Student: The target is a bacterial cupin domain-containing protein, possibly just one domain of it. Its site combines strands, loops and a little helix.

Target sequence: MNTYLTPYDPNKQFSTPERCTINELLNHAGDSQCSIARAAVAPGICTQLHALKNTIERYIILSGQGRVFINHEAPEEVSALDSISIPADVAQKIENTGQTELVFLCICTPRFEQKNYYTLEEE

Starting minibinder: MTREQRLRKLKMKFEVAKFFTQWNKNQAEQPDISDEHREKFEREARKNYRLKKRYERQIKALQ

Backbone model:
Amino acid sequence: MNTYLTPYDPNKQFSTPERCTINELLNHAGDSQCSIARAAVAPGICTQLHALKNTIERYIILSGQGRVFINHEAPEEVSALDSISIPADVAQKIENTGQTELVFLCICTPRFEQKNYYTLEEE
Amino acid sequence: MTREQRLRKLKMKFEVAKFFTQWNKNQAEQPDISDEHREKFEREARKNYRLKKRYERQIKALQ
């Protein structure tokens, strides 16, 4: 690995049918302590309710307006440069409440891995 | 469990399997990945692809 720089590659973006996109900016086995992904959520779309085992996930809002749902707490409105820290094993989802894309970074410590991801039922 | 509840759960499982099919493919394509890790991610991608196809068939059978 050329270890100092991971250039942004828009071709690594992939979509879900619900008009959400993910581009993992940094997530490889050689750097297990952290991962960073760029997420973009279309207006009116809410992400899948989920939690991460043993992993703190942080959102850093880059643009747009949203509403974050953490555990059973009252939802919180978020906008550019707000940060959200979600403890391990806590249910989370985020909704785009604006008219433009909601774009944010997802920062996971330790790095995001499939084995730690699990979905939760709504209700 | 109702038919509607079963459909909703299957559709969620389908979407999750679809997401991790692509996620594992992306992981396997990392620069400087070891052969061991690349093969692991390729296996997981195939596993998720098979799950995705199975859920797809079950969804069609309930509609």
């Amino acid at each position: 690995m050329n270890t100092y720089l991971t250039p942004y590659d828009p071709n690594k973006q992939f979509s879900t049918p619900e008009r959400c996109t993910i581009n993992e900016l940094l997530n490889h086995a050689g750097d297990s302590q952290c991962s960073i992904a760029r997420a973009a959520v279309a207006p009116g779309i809410c992400t899948q309710l989920h939690a991460l085992k043993n992993t703190i996930e942080r959102y850093i809002i880059l643009s747009g307006q949203g509403r974050v749902f953490i555990n059973h707490e009252a939802p919180e409105e978020v906008s550019a440069l707000d940060s959200i820290s979600i403890p391990a094993d806590v249910a989370q989802k985020i909704e785009n409440t604006g008219q433009t894309e909601l774009v944010f970074l997802c920062i996971c410590t330790p790095r995001f891995e499939q084995k730690n991801y699990y979905t939760l039922e709504e209700e | 469990m109702t038919r509607e509840q079963r459909l909703r759960k299957l559709k969620m499982k389908f979407e999750v399997a679809k997401f991790f099919t692509q996620w594992n493919k992306n992981q396997a394509e990392q620069p400087d990945i070891s052969d061991e890790h690349r093969e692991k991610f390729e296996r997981e991608a195939r596993k998720n692809y098979r799950l995705k196809k199975r859920y797809e068939r079950q969804i069609k059978a309930l509609q």

How do they meet?

Tutor: Mostly through the binder's first helix, which lies across target F14, P17, F112 and Y117. A loop and a second helix follow. Every structure and outcome here comes from computation rather than measurement.

Student: Round 1 tries E15N, F20V and H37W. What happens?

Tutor: In the first helix, E15 rests on target P17, and F20 on target F112, Q114 and Y117; H37, in the second, grazes target A29. Predicted binding is far weaker, with no reliable placement. Losing the phenyl ring is a plausible cause, though no substitution is isolated.

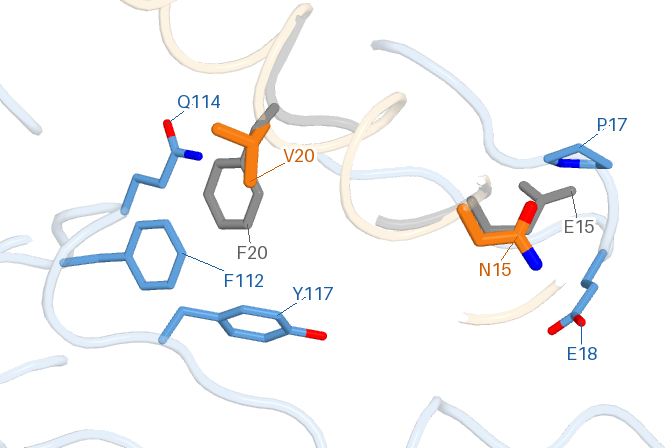
F20V and E15N near target P17, F112 and Y117, with old side chains gray, new ones orange and target residues blue. Only one of the repeated predictions is pictured each time, with dashes for its possible hydrogen bonds; the discussion ignores those that don't recur across predictions.

Student: What about K18Q and Q30R?

Tutor: K18 brushes target P17, while loop residue Q30 lies against target H28 and hydrogen-bonds to the backbone of target A29. The modelled interface deteriorates sharply, leaving no trustworthy contacts to explain why.

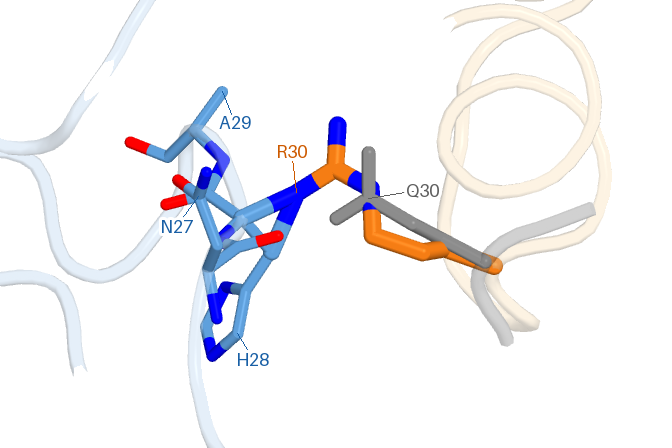
Q30R beside target N27, H28 and A29.

Student: Round 3 pairs F19Y with H37R.

Tutor: F19 nestles against target F14 and F112; H37 skims target A29. The variant is predicted to bind much worse and finds no convincing position. A hydroxyl may be costly among those nonpolar rings, but the arginine could also matter.

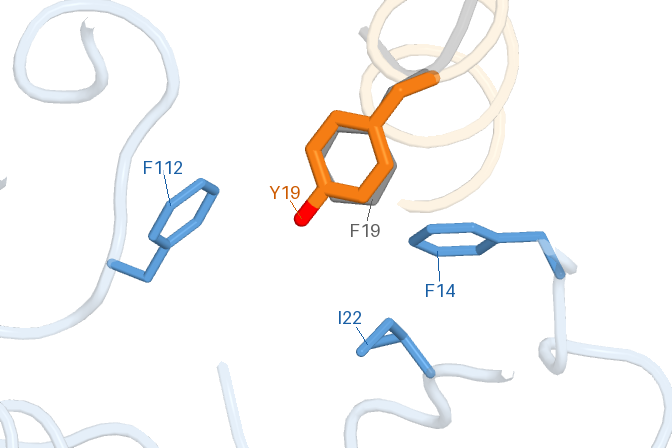
F19Y among target F14, I22 and F112.

Student: And F20V with Q22H?

Tutor: F20 covers target F112, Q114 and Y117, and Q22 leans on target F14. Predicted binding is greatly reduced, and the arrangement becomes uncertain. This round shares F20V with round 1, suggesting that valine is too short for that patch.

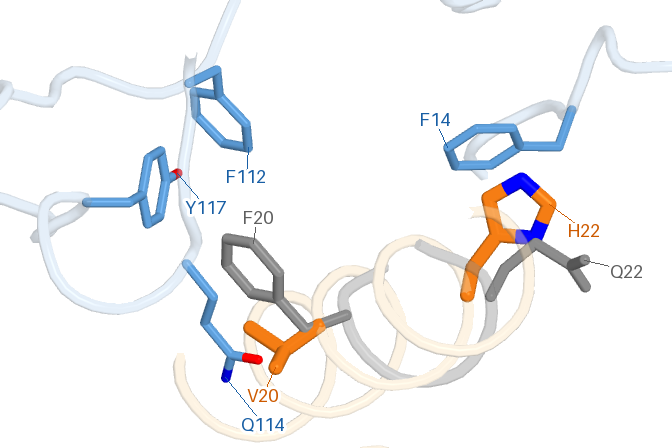
F20V and Q22H with target F14, F112, Q114 and Y117.

Student: What do Q27D and N48Y do?

Tutor: Q27 hydrogen-bonds to target R111 and the backbone of target N27; N48, in the second helix, bonds to target Q114. The pair is predicted to destabilize the complex severely, and no dependable structure emerges. Aspartate may lack glutamine's reach and donor group, while tyrosine may be too bulky.

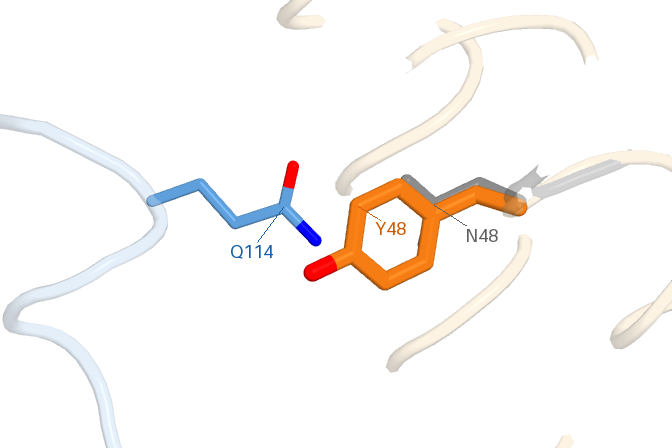
N48Y next to target Q114.

Student: Round 6 brings N24T and Q30A.

Tutor: N24 also hydrogen-bonds to target Q114, and Q30 meets target H28 and A29. Predicted binding is much weaker, without a clear docking position. Both side chains shorten, so their polar partners may be out of reach.

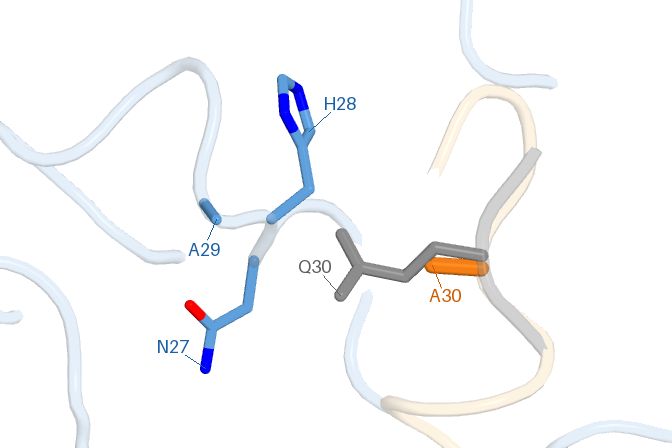
Q30A facing target N27, H28 and A29.

Student: How about Q30H, K52M and Y55F?

Tutor: Q30 has those same loop contacts; K52 and Y55, in the second helix, have no lasting ones. Predicted binding is essentially unchanged, so the start remains the working design. H30 still rests on target H28 but lacks the backbone bond, and binder W23 stops packing against target E24. The glutamine's bond therefore seems dispensable.

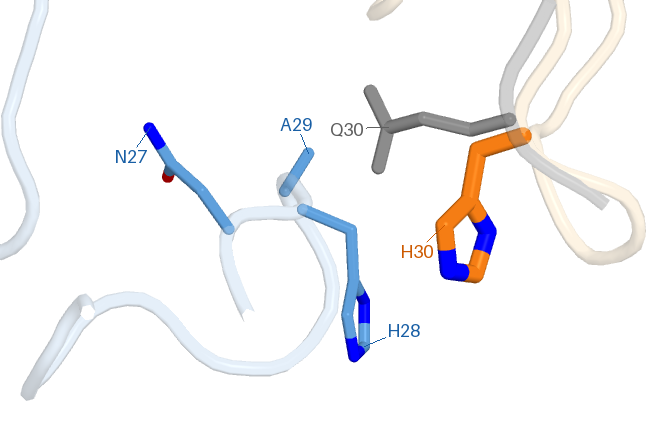
Q30H alongside target N27, H28 and A29.

Student: Next come W23T, N24T and N26E.

Tutor: W23 spreads over target E24, F112, E113 and Q114, hydrogen-bonding to that E24. Binder N24 bonds to target Q114, and N26 lightly touches target K12 and F14. The modelled interface deteriorates drastically, with no credible fit. Threonine probably cannot replace the broad indole ring, although the other substitutions may contribute.

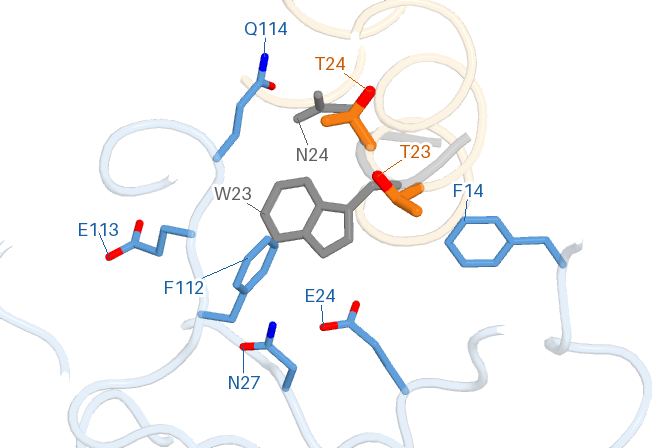
W23T and N24T near target E24, F112, E113 and Q114.

Student: What follows from M12R and Q22L in round 9?

Tutor: M12, in the first helix, lies on target Q48 and T119, and Q22 on target F14. Predicted binding is improved, and this becomes the working design. R12 keeps that packing and adds hydrogen bonds to target Q48 and the backbones of target L49 and L120, whereas L22 only grazes target F14. Binder V16 now reaches target P17, and the binder's loop gains hydrogen bonds to target H28. Arginine's long stem and polar tip may explain the gain, but leucine's share is unresolved.

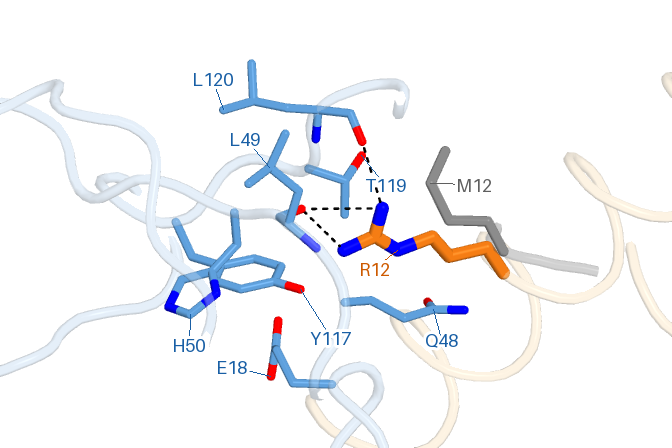
M12R among target Q48, L49, T119 and L120.

Student: Then R12K, D32N and N48P?

Tutor: R12 holds the network just described, loop residue D32 skims target T3 and H28, and N48 bonds to target Q114. This variant is predicted to bind far worse and cannot be placed reliably. Proline may disrupt the second helix, and lysine may not reproduce arginine's spread of hydrogen bonds.

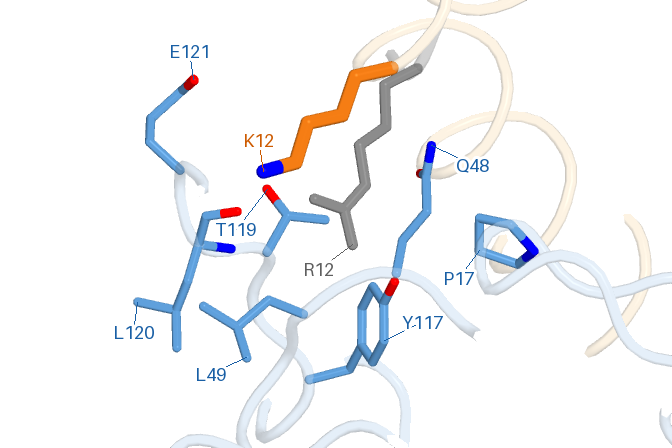
R12K with target Q48, L49, T119 and L120.

Student: Round 11 combines E15R and V16T.

Tutor: Both old residues sit against target P17, with V16 also on target Y117. The modelled interface improves, and both substitutions are carried forward. R15 packs against target E18, forms a salt bridge with it and hydrogen-bonds to target Q48. Binder T16 also bonds to that Q48 while resting on target Y117 and T119. Binder R12 trades its earlier hydrogen bonds for bonding to target T119, and binder N26 engages target F14 and the backbone of target K12. Reversing the charge near a glutamate likely helps, as may adding a hydroxyl to a valine-like shape.

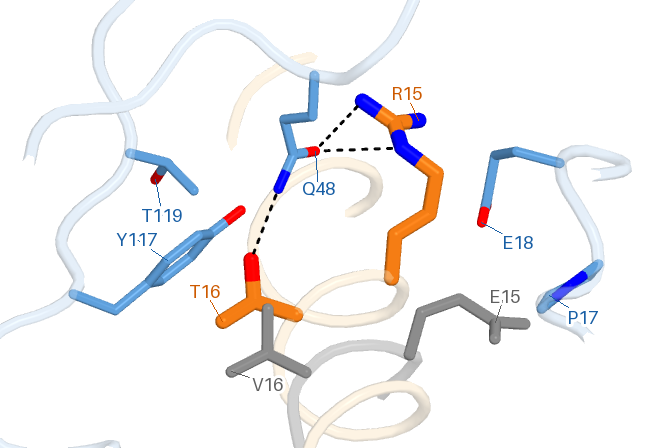
V16T and E15R beside target E18, Q48, Y117 and T119.

Student: What of R6L, R12M and Q30H?

Tutor: R6 has no persistent partner, R12 bonds to target T119 and lies along target L120 and E121, and Q30 now just brushes target N27 and H28. Predicted binding is sharply reduced. M12 packs against target Q48 and T119 without hydrogen bonding; binder K9 gains a salt bridge to target E121, but N26 loses its packing on target F14. Since Q30H is tolerated in round 7, losing R12 seems the likeliest cause.

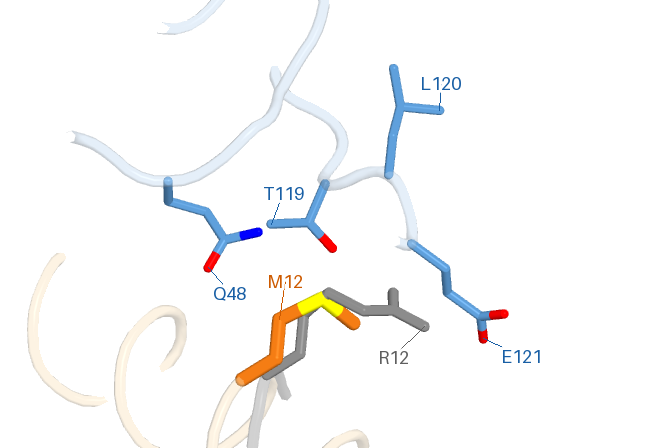
R12M near target Q48, T119, L120 and E121.

Student: Round 13 gives the binder F14Y, K18Y and H37E.

Tutor: Binder F14 makes no consistent contact, K18 rests on target P17, and H37 grazes target A29. Together the substitutions are predicted to stabilize the complex, and they join the working design. Y14 stays unengaged, Y18 sits on target P17, and E37 still only skims target A29. Aromatic rings often stack well on proline, but these similar contacts do not establish the reason.

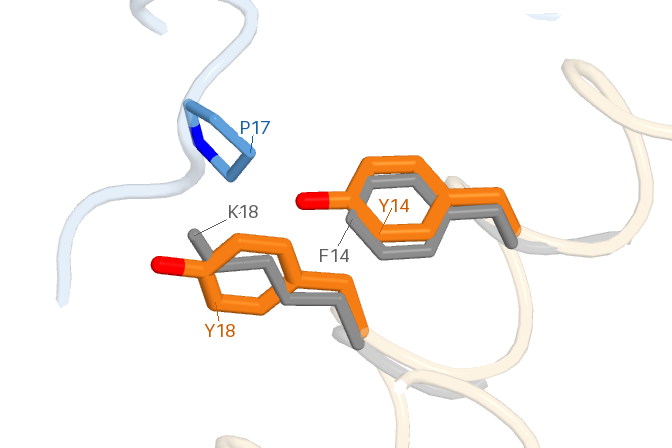
The binder's K18Y and F14Y with target P17.

Student: How do Y18Q, F19L and F20Y fare?

Tutor: Y18 covers target P17; F19 meets target F14, T16 and F112; F20 meets target F112, Q114 and Y117. Predicted binding is far weaker, with no well-defined complex. Removing rings at 18 and 19 while adding a hydroxyl at 20 may spoil the central packing.

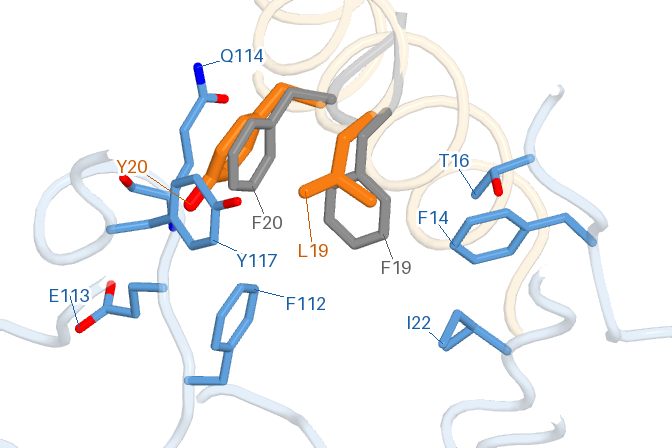
F20Y and F19L among target F14, T16, F112, Q114 and Y117.

Student: And R12Y with Q30L?

Tutor: R12 now bonds to target T119 and forms a salt bridge with target E121; Q30 lightly touches target N27 and H28. The modelled interface deteriorates. Y12 lies on target Q48, L49 and T119, bonding to that leucine's backbone, and L30 packs against target H28. Binder R15 and W23 gain packing too, but N48 loses its bond to target Q114. Extra packing apparently cannot repay the lost charge pairing and hydrogen bonds.

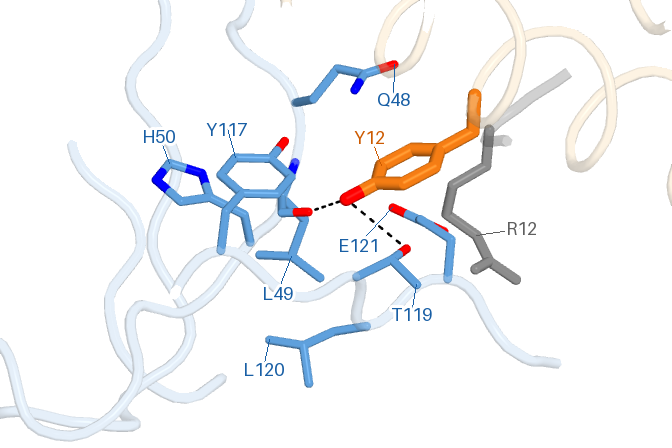
R12Y beside target Q48, L49, T119 and E121.

Student: Round 16 has F20V, L22I and E37R.

Tutor: F20 occupies its patch on target F112, Q114 and Y117, L22 now rests on target F14, and E37 brushes target A29. The set is predicted to destabilize the complex greatly, leaving its geometry unsettled. Every variant with F20V behaves this way, which points to the missing ring, though that substitution never appears alone.

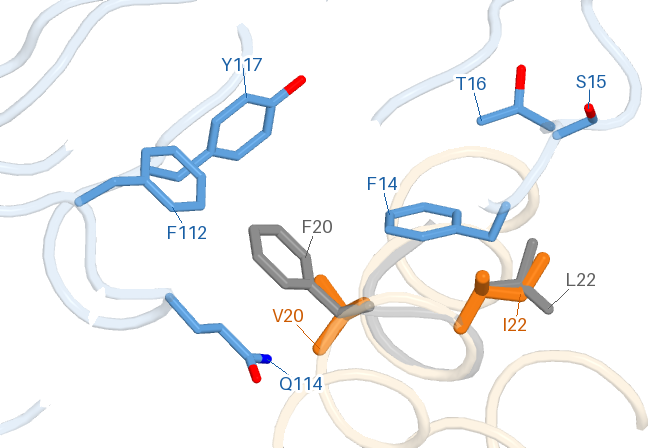
F20V and L22I facing target F14, F112, Q114 and Y117.

Student: What happens with R15Y, L22F and E44R?

Tutor: R15 lies against target E18 and bonds to target Q48, L22 leans on target F14, and E44, in the second helix, grazes target Q114. The variant is predicted to bind worse. Y15 covers target P17, E18 and Q48 without hydrogen bonding, while F22 and R44 keep their predecessors' contacts. Despite added packing nearby, binder W23 and N26 slip off target F14, and N48 loses its bond to target Q114. Perhaps F22 crowds its neighbours, and tyrosine suits the acidic surroundings less than arginine.

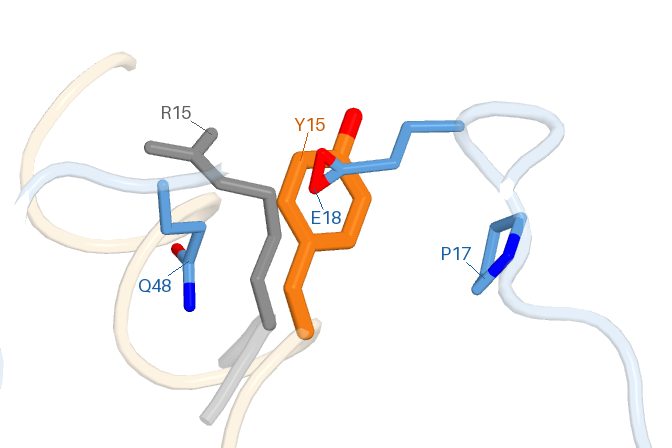
R15Y near target P17, E18 and Q48.

Student: Which design comes out best overall?

Tutor: The working design from round 13, carrying M12R, F14Y, E15R, V16T, K18Y, Q22L and H37E. Its predicted binding is far stronger than the start's, and its interface is modelled with confidence.

Final sequence: MTREQRLRKLKRKYRTAYFFTLWNKNQAEQPDISDEEREKFEREARKNYRLKKRYERQIKALQ

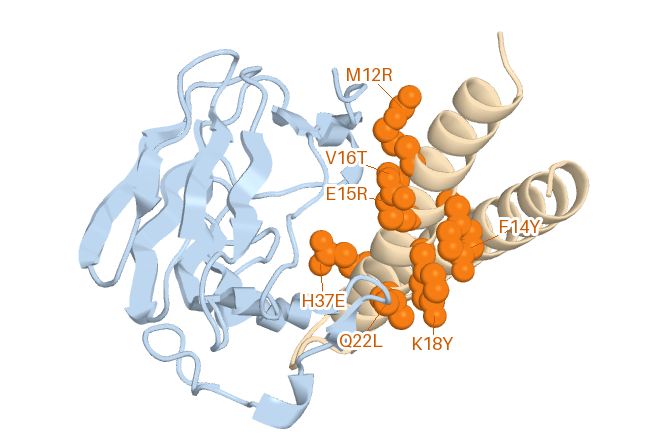
The whole final complex, with the target pale blue, the binder pale orange and side chains that differ from the start as orange spheres.

Student: So what does this target want from a binder?

Tutor: The predictions favor a helix with an aromatic centre: binder F19, F20 and W23 over target F14, F112 and Y117, with the tryptophan also bonding to target E24. Beside these, Y18 covers target P17 and L22 meets target F14.

Toward one end, they favor positive charge and hydrogen-bond donors: R12 for target T119 and E121, R15 for target E18 and Q48, and a small polar threonine at binder position 16, also for that Q48. Toward the other they favor amides, with binder N24 and N48 bonding to target Q114, and N26 and Q27 to the target's backbone.

They argue against shrinking the central rings, adding hydroxyls at 19 or 20, replacing the interface arginines or amides, and putting proline in the second helix. Because the substitutions come in groups, each single-position preference remains an inference.